User: A binder for this N-acetyltransferase domain-containing protein faces a mixed chemical problem: the site puts acidic and basic side chains beside hydrophobic ones, and any polar group buried on binding needs a partner to replace water.

The target sequence is: MENKVNVRKAIKQDSGKLLELIGHKAEFDRSMKGFDGEISTTKEKIERTLFGDYPFAHALLLEVDGEVQGFALFHYRYSSFRGEPSIWLDDLLVIGKYRSKGYGAELMHALKSEAQKSLTTHISWTASPHNTKAHEFYKKLGAEVERMDGQRPYFRWEMYG

The starting minibinder, 76 residues long, is: MESDKEYLERLLRELEAAVDADDDEAASRVYEQMMAWAKRQARNKDPAIKELRRETMASAFDLLGVPGQPSPSNRR

Predicted starting complex, target first:
Amino acid sequence: MENKVNVRKAIKQDSGKLLELIGHKAEFDRSMKGFDGEISTTKEKIERTLFGDYPFAHALLLEVDGEVQGFALFHYRYSSFRGEPSIWLDDLLVIGKYRSKGYGAELMHALKSEAQKSLTTHISWTASPHNTKAHEFYKKLGAEVERMDGQRPYFRWEMYG
Amino acid sequence: MESDKEYLERLLRELEAAVDADDDEAASRVYEQMMAWAKRQARNKDPAIKELRRETMASAFDLLGVPGQPSPSNRR
Repeated sequence: MENKVNVRKAIKQDSGKLLELIGHKAEFDRSMKGFDGEISTTKEKIERTLFGDYPFAHALLLEVDGEVQGFALFHYRYSSFRGEPSIWLDDLLVIGKYRSKGYGAELMHALKSEAQKSLTTHISWTASPHNTKAHEFYKKLGAEVERMDGQRPYFRWEMYG
Repeated sequence: MESDKEYLERLLRELEAAVDADDDEAASRVYEQMMAWAKRQARNKDPAIKELRRETMASAFDLLGVPGQPSPSNRR
């Protein structure tokens, strides 16, 4: 039985689900020693900062069989010296049992589509040095390590290369 | 009476069994139990519990095959 997969933009009504997903992401980051604390965001903060008059970030939601099972949260950056917009990927998470089904790649491909529509030049992110499986996943997508901060890799995914 | 460590070790065994059987419903159910336990520890400052939480959830995410996480370390 094949799952029905869809990626869509988050809307204000998704703020509670986003809070839940951010909680899962925070737990994942904690497990990788990338976070040592508790989230302070709230449904109300998410409503104001992502879905108000001046959105500071954006989210894509992964739906599997009509249920939200993952997300990608990102924001735009601007290089003044190059006059070029780019995307910084803040969070990527797929919950549940979806190994070898490619759902993380579905989210990343949807993000690439968003980047291409906005004519951004690249997507950048960093990952825990401890998450070597993620490093392999990103390289398979075509992203490259642009630089290291100690053992922490910084990835760059070109939109036109 | 089952200790936190014994409870989480049992949940990890149940999670592994569900993953091996390709039983998504069971895997999701066990994962949510582990998340509920972790959430209950939000104000627990005991270093042993913090480390148990970290280790257990790392094992759970590894079993589930969760793809990698971009994030800047200073944002968290």

How is each mutant judged?

Expert: Each is made from the best design so far, the incumbent, and compared with it. All structures and binding effects here are computed, and none has been tested experimentally.

User: If the binder takes Arg54→His and Asp62→Tyr, are they worth keeping?

Expert: No, predicted binding declines. Both positions lie in the binder's third helix, where Arg54 rests against target Ser31 and Lys33, and Asp62 forms a salt bridge with target Lys133. The mutant has no reliable bound model. Losing that charge pair or arginine's long reach may outweigh any relief of repulsion near Lys33, but the effects cannot be separated.

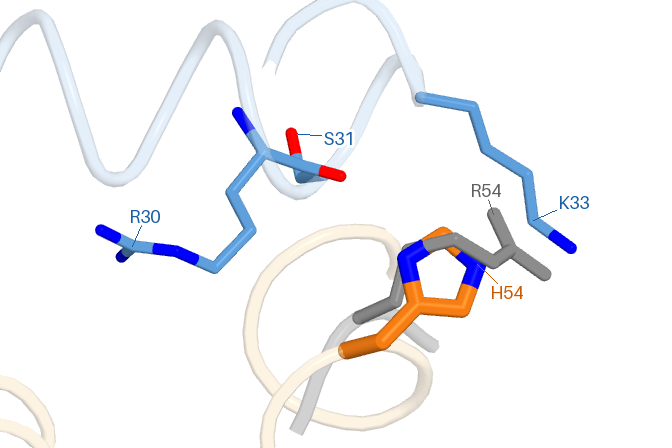
Arg54→His near target Arg30, Ser31 and Lys33, with the old side chain gray, the new one orange and target residues blue. Each close-up shows one of several predicted models, with close polar atoms joined by dashes; some don't hold up in repeat predictions, and the text doesn't count them.

User: Do Ala18→Leu, Met35→Arg and Arg54→Asp bring a gain of affinity?

Expert: No, they sharply reduce predicted affinity, and the binder's placement becomes uncertain. Ala18, in the first helix, has no consistent target contact, but Met35, in the second, lies against target His24 and Glu27. Arginine may fit that surface poorly despite the nearby acid, while a short aspartate at 54 could forfeit the packing there.

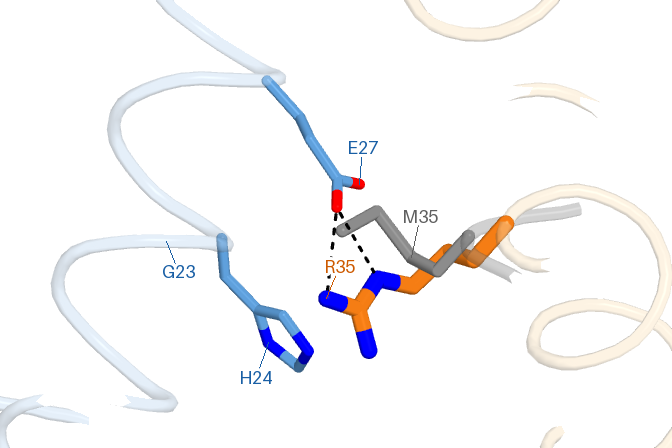
Met35→Arg beside target Gly23, His24 and Glu27.

User: Where does the mutant with Leu64→Asp and Arg75→Glu land relative to the incumbent?

Expert: Far below it in the predictions. Leu64, in the third helix, touches target Gly96. Arg75, in the binder's tail, hydrogen-bonds to the backbone of target Asp90 and pairs with target Asp91. No dependable complex emerges, but glutamate would plausibly turn that attraction into repulsion, and aspartate puts charge in place of a nonpolar contact.

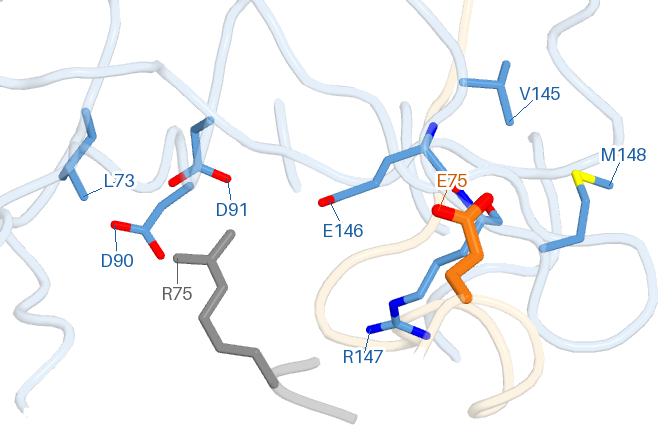
Arg75→Glu overlaid on the earlier design's pose, with target residues including Asp90 and Asp91.

User: Label Arg53→Met, Arg54→Met and Gly65→Tyr together as gain, loss or neutral.

Expert: A large predicted loss, with no trustworthy bound arrangement. From the third helix, Arg53 forms salt bridges with target Glu27 and Glu38, which methionine cannot reproduce. Gly65, in the tail loop, only grazes target Arg99 and may lack room for a ring. Either change, or the replacement of Arg54, could contribute.

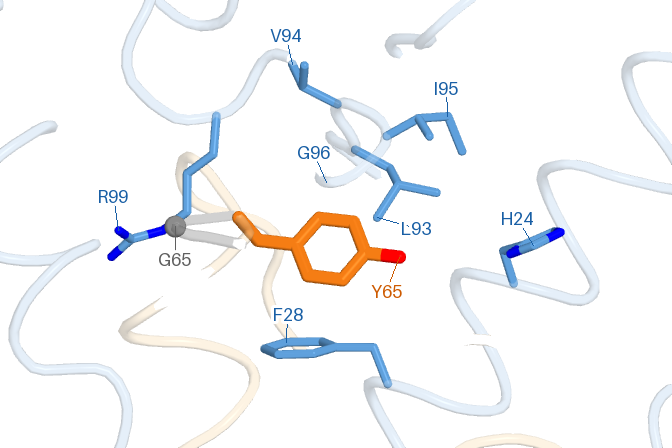
Gly65→Tyr amid target residues including Phe28, Val94, Gly96 and Arg99.

User: Good or bad for binding: Met57→Phe, Gln69→Leu and Pro72→Glu?

Expert: Bad, by prediction. In the third helix, Phe57 keeps methionine's contact with target Glu27. In the tail, Glu72 still meets target Thr126 and adds a salt bridge to target Arg152. Leu69, however, touches target Lys25 and Leu92 while giving up glutamine's packing with target Phe28 and Leu93 and its backbone hydrogen bond to Tyr138. That rearrangement may cost more than the new charge pair supplies.

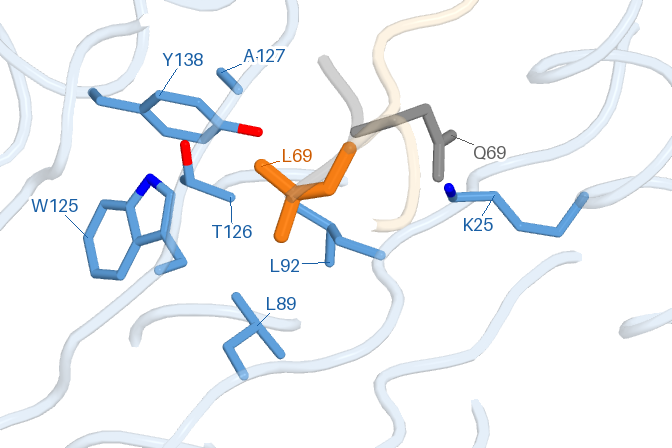
Gln69→Leu with target residues including Lys25, Leu92 and Tyr138.

User: Would Val30→Ile, Ala38→Ser and Leu63→Ile be worth adopting?

Expert: No, modelled binding falls steeply, leaving no well-defined complex. In the second helix, Val30 has no lasting target contact and Ala38 just brushes target Glu27; in the third, Leu63 skims target Arg99. These contacts do not explain so large a loss.

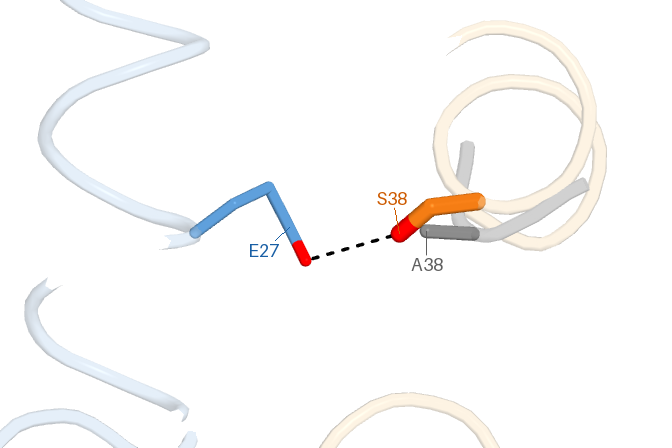
Ala38→Ser next to target Glu27.

User: Is Arg53→Trp a gain-of-affinity mutation?

Expert: No, expected affinity drops greatly, and the binder cannot be placed reliably. This mutant isolates Arg53. Tryptophan offers bulk but no positive charge for target Glu27 and Glu38. Together with the earlier methionine mutant, this suggests that the salt bridges are valuable even with the target's positive Arg30 close by.

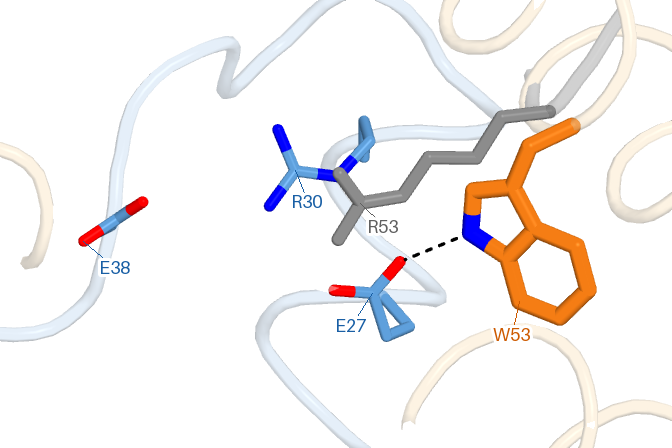
Arg53→Trp among target Glu27, Arg30 and Glu38.

User: Where do Asp22→Thr and Arg76→Thr leave the design?

Expert: On par with the incumbent in predicted binding, so neither is kept. Binder loop position 22 has no regular partner with either side chain. At the tail's tip, Arg76 only flanks target Gly34 and Phe35, and threonine lets that marginal contact go, apparently at little cost.

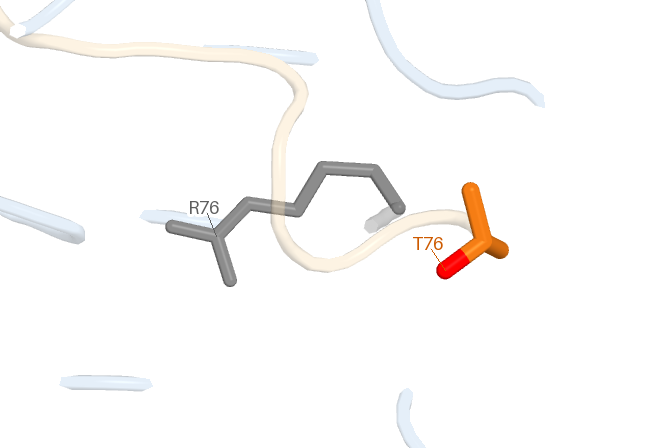
Arg76→Thr with the old binder overlaid on the new pose and no target residue near enough to draw.

User: Gain, loss or neutral: Val19→Asn?

Expert: Neutral, as modelled. Val19, in the first helix, scarcely reaches target Arg99, whereas Asn19 makes a backbone hydrogen bond to target Lys97. The tail also trades contacts: binder Gly68 switches from target Tyr138 to Asn131, and binder Gln69 leaves target Phe28 and meets Trp125. The exchanges may cancel, and valine stays.

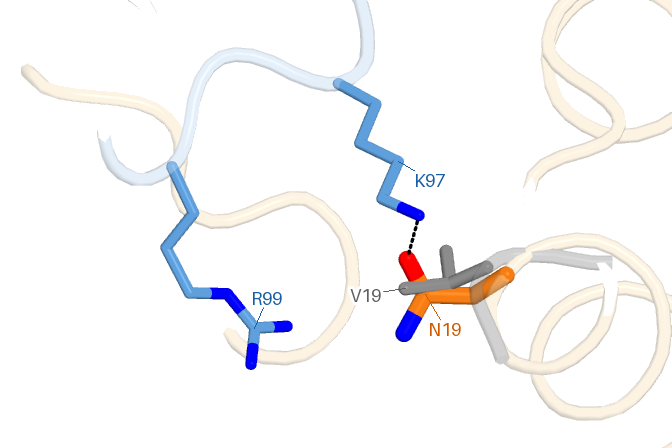
Val19→Asn near target Lys97 and Arg99.

User: Are Met35→Ser, Phe61→Lys and Arg75→Tyr good or bad for binding?

Expert: Very bad in the prediction, which yields no convincing complex. Phe61, in the third helix, lies across target Glu27, Phe28 and Ser31, and lysine replaces its flat ring with a flexible, charged chain. Ser35 offers less surface to target His24, and Tyr75 cannot form a salt bridge with target Asp91. Any of these could matter.

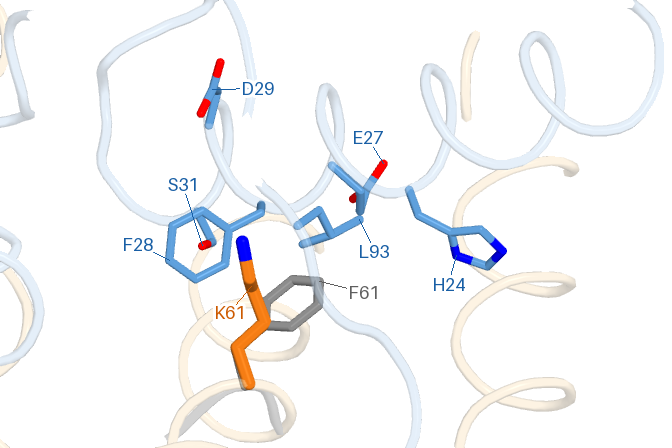
Phe61→Lys overlaid on the earlier design's pose, with target residues including Glu27, Phe28 and Ser31.

User: If Glu32→Asp were adopted, would it be worth keeping?

Expert: Not especially; predicted binding barely changes. Glu32, in the second helix, sits near the similarly charged target Glu20. The shorter aspartate has no persistent target contact, so any repulsion it relieves is probably weak. The starting design remains the incumbent.

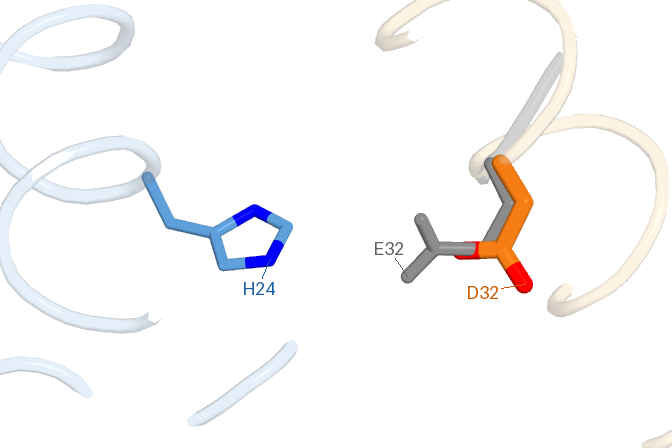
Glu32→Asp with target His24.

User: Does Pro67→Leu raise affinity?

Expert: Yes, predicted affinity improves, and this mutant becomes the incumbent. In the tail, Pro67 touches only target Val94. Leu67 nestles among target Leu92, Val94, Ala134 and Phe137 and forms a backbone-to-backbone hydrogen bond with Val94. Leucine probably helps both by filling a hydrophobic pocket and by supplying the backbone NH that proline lacks. Its neighbours adjust too: binder Gly68 trades target Tyr138 for Asn131, and binder Gln69 gains hydrogen bonds to target Lys25 and Leu89 while shedding some packing.

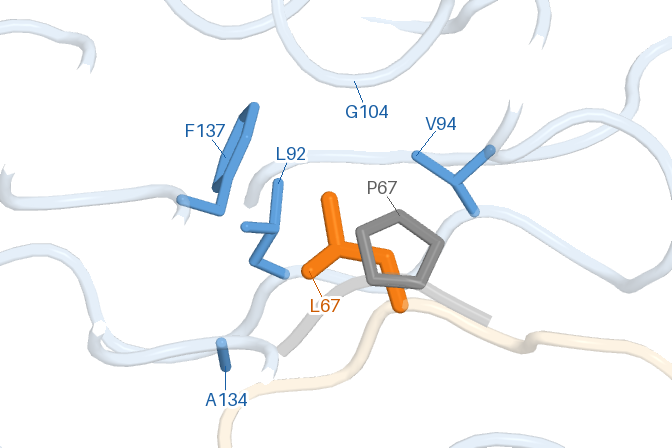
Pro67→Leu among target Leu92, Val94, Gly104, Ala134 and Phe137.

User: Where does Val66→Phe with Leu67→Pro land against this incumbent?

Expert: Below it, by prediction. Restoring proline removes the pocket contacts and the backbone bond to target Val94. Next door, Phe66 retains valine's contacts with target Phe28 and Leu93 but loses Ile95. The reversal at 67 is the likely cause, and extra bulk at 66 does not make up for it.

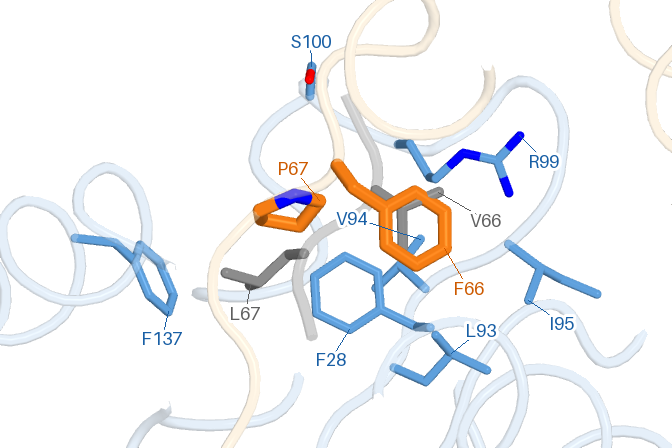
Val66→Phe and Leu67→Pro with target residues including Phe28, Leu93, Val94 and Phe137.

User: How would you label Gln69→Ser with Pro70→Gly: gain, loss or neutral?

Expert: A predicted gain, and both are carried forward. Ser69 gives up glutamine's contacts with target Leu89, Trp125 and Thr126, but keeps the backbone pairing with target Leu92 and adds a side-chain hydrogen bond to that residue's backbone. Pro70, which in the incumbent touches target Phe28, Asp29, Met32 and Ser128, gives way to a glycine that pairs with the backbone of target Thr126. Small residues may let the tail lie closely along the target's strands, though neither mutation can be credited alone.

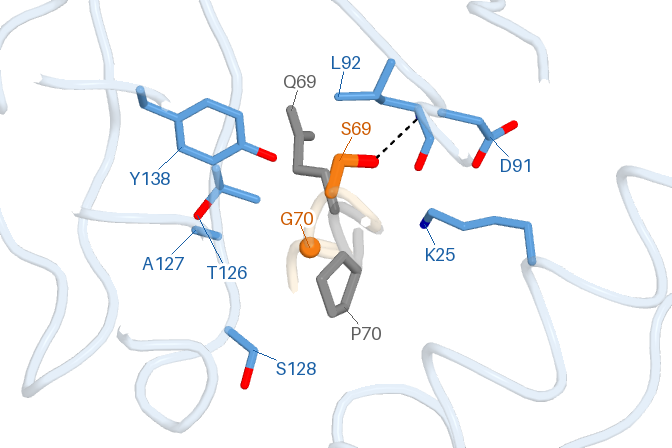
Gln69→Ser and Pro70→Gly with target residues including Lys25, Leu92 and Thr126.

User: Good or bad: Tyr31→His, Leu67→Ile and Gly70→Gln?

Expert: Bad, with a large predicted drop. In the second helix, His31 loses tyrosine's hydrogen bond and most of its contact with target His24. Ile67 keeps the backbone bond to target Val94 but packs only against Phe137, suggesting that its branching suits the pocket less well. Gln70 preserves the pairing with target Thr126 and adds contacts with Ala127, Ser128 and Arg152. Elsewhere, salt bridges to target Lys97 and Asp36 disappear, so the loss may have several sources.

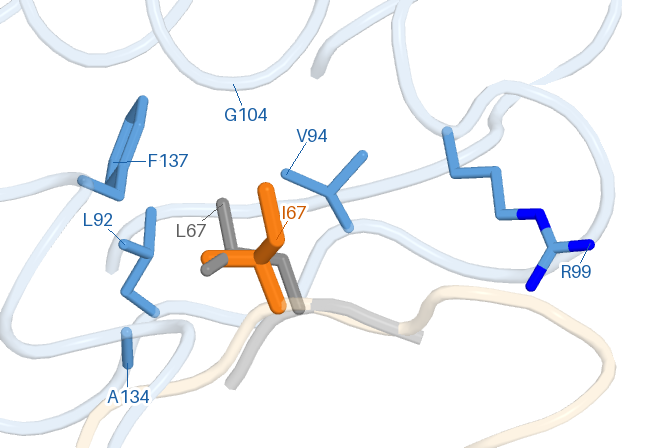
Leu67→Ile with target residues including Leu92, Val94, Ala134 and Phe137.

User: Would Met57→Thr, Gly65→Trp and Val66→Lys be worth keeping?

Expert: No, computed binding declines severely, and the bound geometry is unresolved. In the incumbent, Met57 leans on target Glu27, the Gly65 backbone bonds to target Arg99, and Val66 covers target Phe28 and Leu93. Threonine may fall short, tryptophan may crowd the loop, and lysine would bring charge to a hydrophobic patch.

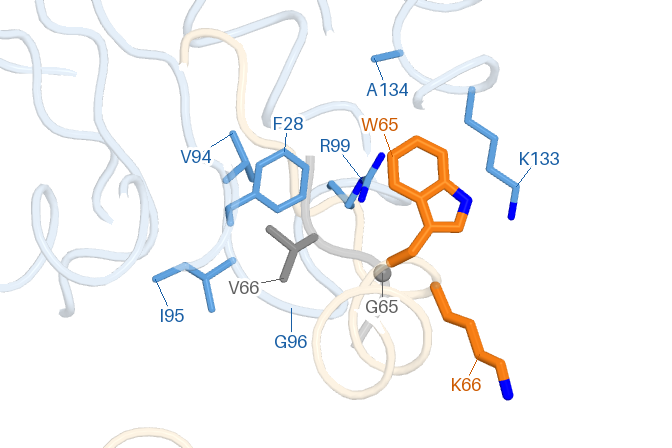
Gly65→Trp and Val66→Lys overlaid on the earlier design's pose, with target residues including Phe28, Val94 and Arg99.

User: Is the combination of Met35→Phe, Gly65→Ala and Ser71→Ile a gain of affinity?

Expert: Yes, modelled affinity improves, and all three enter the incumbent. Phe35 keeps the contacts with target His24 and Glu27 and extends to Gly23. In the tail, Ser71 hardly engages the target, whereas Ile71 settles against target Asp29, Gly34 and Phe35 and bonds through its backbone to Arg152. Binder Ser73 also gains a hydrogen bond to that arginine. Ala65 loses the bond to target Arg99, so broader packing at binder positions 35 and 71 is a plausible explanation, though no mutation is isolated here.

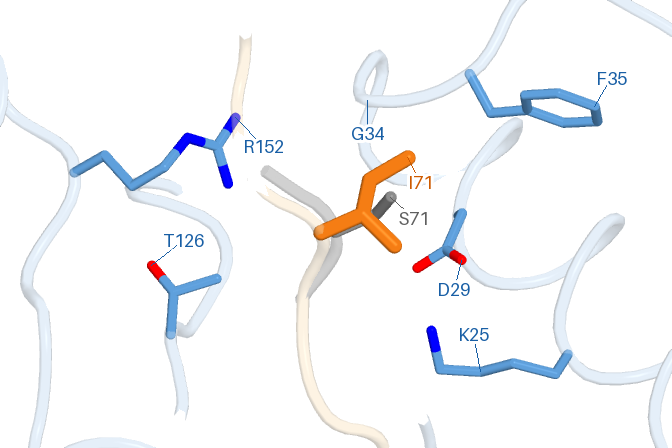
Ser71→Ile with target residues including Asp29, Gly34, Phe35 and Arg152.

User: Where does the binder land with Phe35→Met and Ser69→Ile?

Expert: Far below the incumbent in predicted binding. Met35 relinquishes target Gly23. Ile69 touches more residues than serine, reaching target Leu89, Trp125 and Tyr138, but has no hydroxyl for the backbone of target Leu92. Binder Gly70 also loses its bond to target Thr126, and binder Ser73 its bond to target Arg152. A branched hydrophobe at 69 may displace the tail, although the reversal at 35 could share the blame.

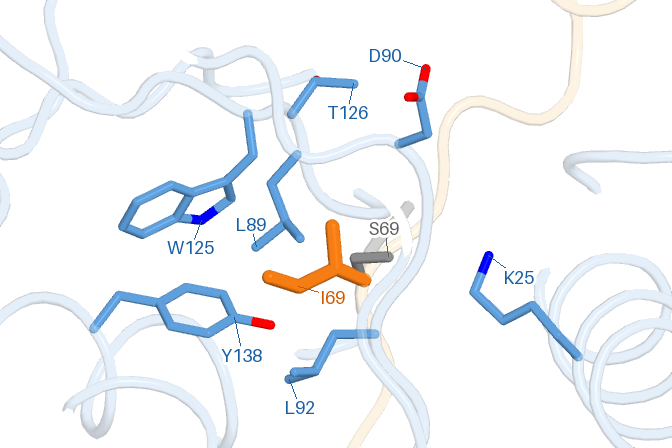
Ser69→Ile with target residues including Leu89, Leu92, Trp125 and Tyr138.

User: Is Ile71→Glu a gain, a loss or neutral?

Expert: A predicted loss. Glu71 makes only glancing contact with target Asp29 and Thr126, giving up isoleucine's packing and its backbone bond to target Arg152. Hydrogen bonds from binder Gly68 to target Tyr138 and binder Ser73 to target Arg152 also vanish. This single mutation supports a role for nonpolar packing at 71, and repulsion from Asp29 may add to the cost.

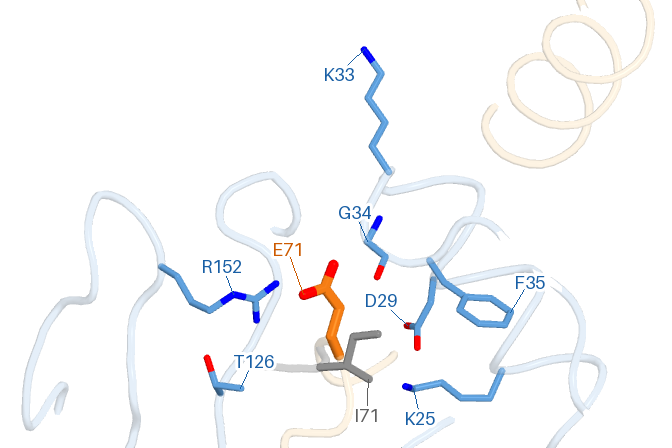
Ile71→Glu with target residues including Asp29, Phe35, Thr126 and Arg152.

User: Which design is best overall?

Expert: The one carrying Met35→Phe, Gly65→Ala, Pro67→Leu, Gln69→Ser, Pro70→Gly and Ser71→Ile. It is predicted to bind far better than the start, with a confidently modelled interface.

Its sequence is: MESDKEYLERLLRELEAAVDADDDEAASRVYEQMFAWAKRQARNKDPAIKELRRETMASAFDLLAVLGSGIPSNRR

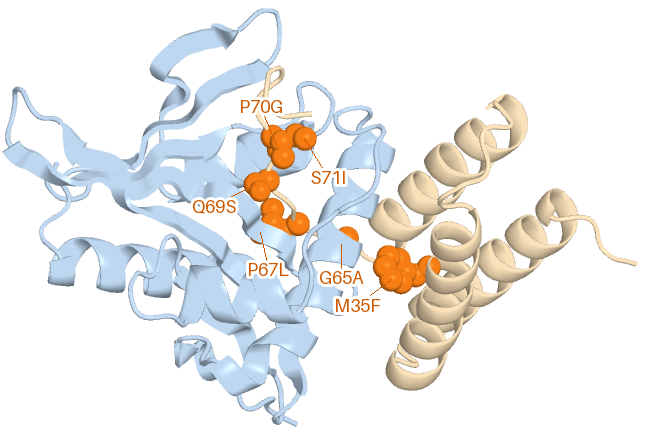
The whole final complex, with the target pale blue, the binder pale orange and side chains that differ from the start as orange spheres.

User: What does this target want from a binder?

Expert: The predictions favor a tail that pairs its backbone with target Val94, Leu92 and Thr126. Along it, they favor leucine at binder position 67 for the hydrophobic pocket, a small serine and glycine at 69 and 70, and nonpolar isoleucine at 71. On the binder's helices, they favor positive Arg53 facing target Glu27 and Glu38, with aromatic Tyr31, Phe35 and Phe61 covering the target helix that bears His24 and Phe28. Single mutations support the choices at 53, 67 and 71; the rest lean on contacts and combined mutations.

The predictions disfavor proline at 67, an acid at 71 and loss of the charge at 53. Less certainly, they argue against branched hydrophobes at 69, large rings at 65 and charges at nonpolar positions 61, 64 and 66. Added side-chain contact appears most useful when it leaves the tail's backbone pairing intact.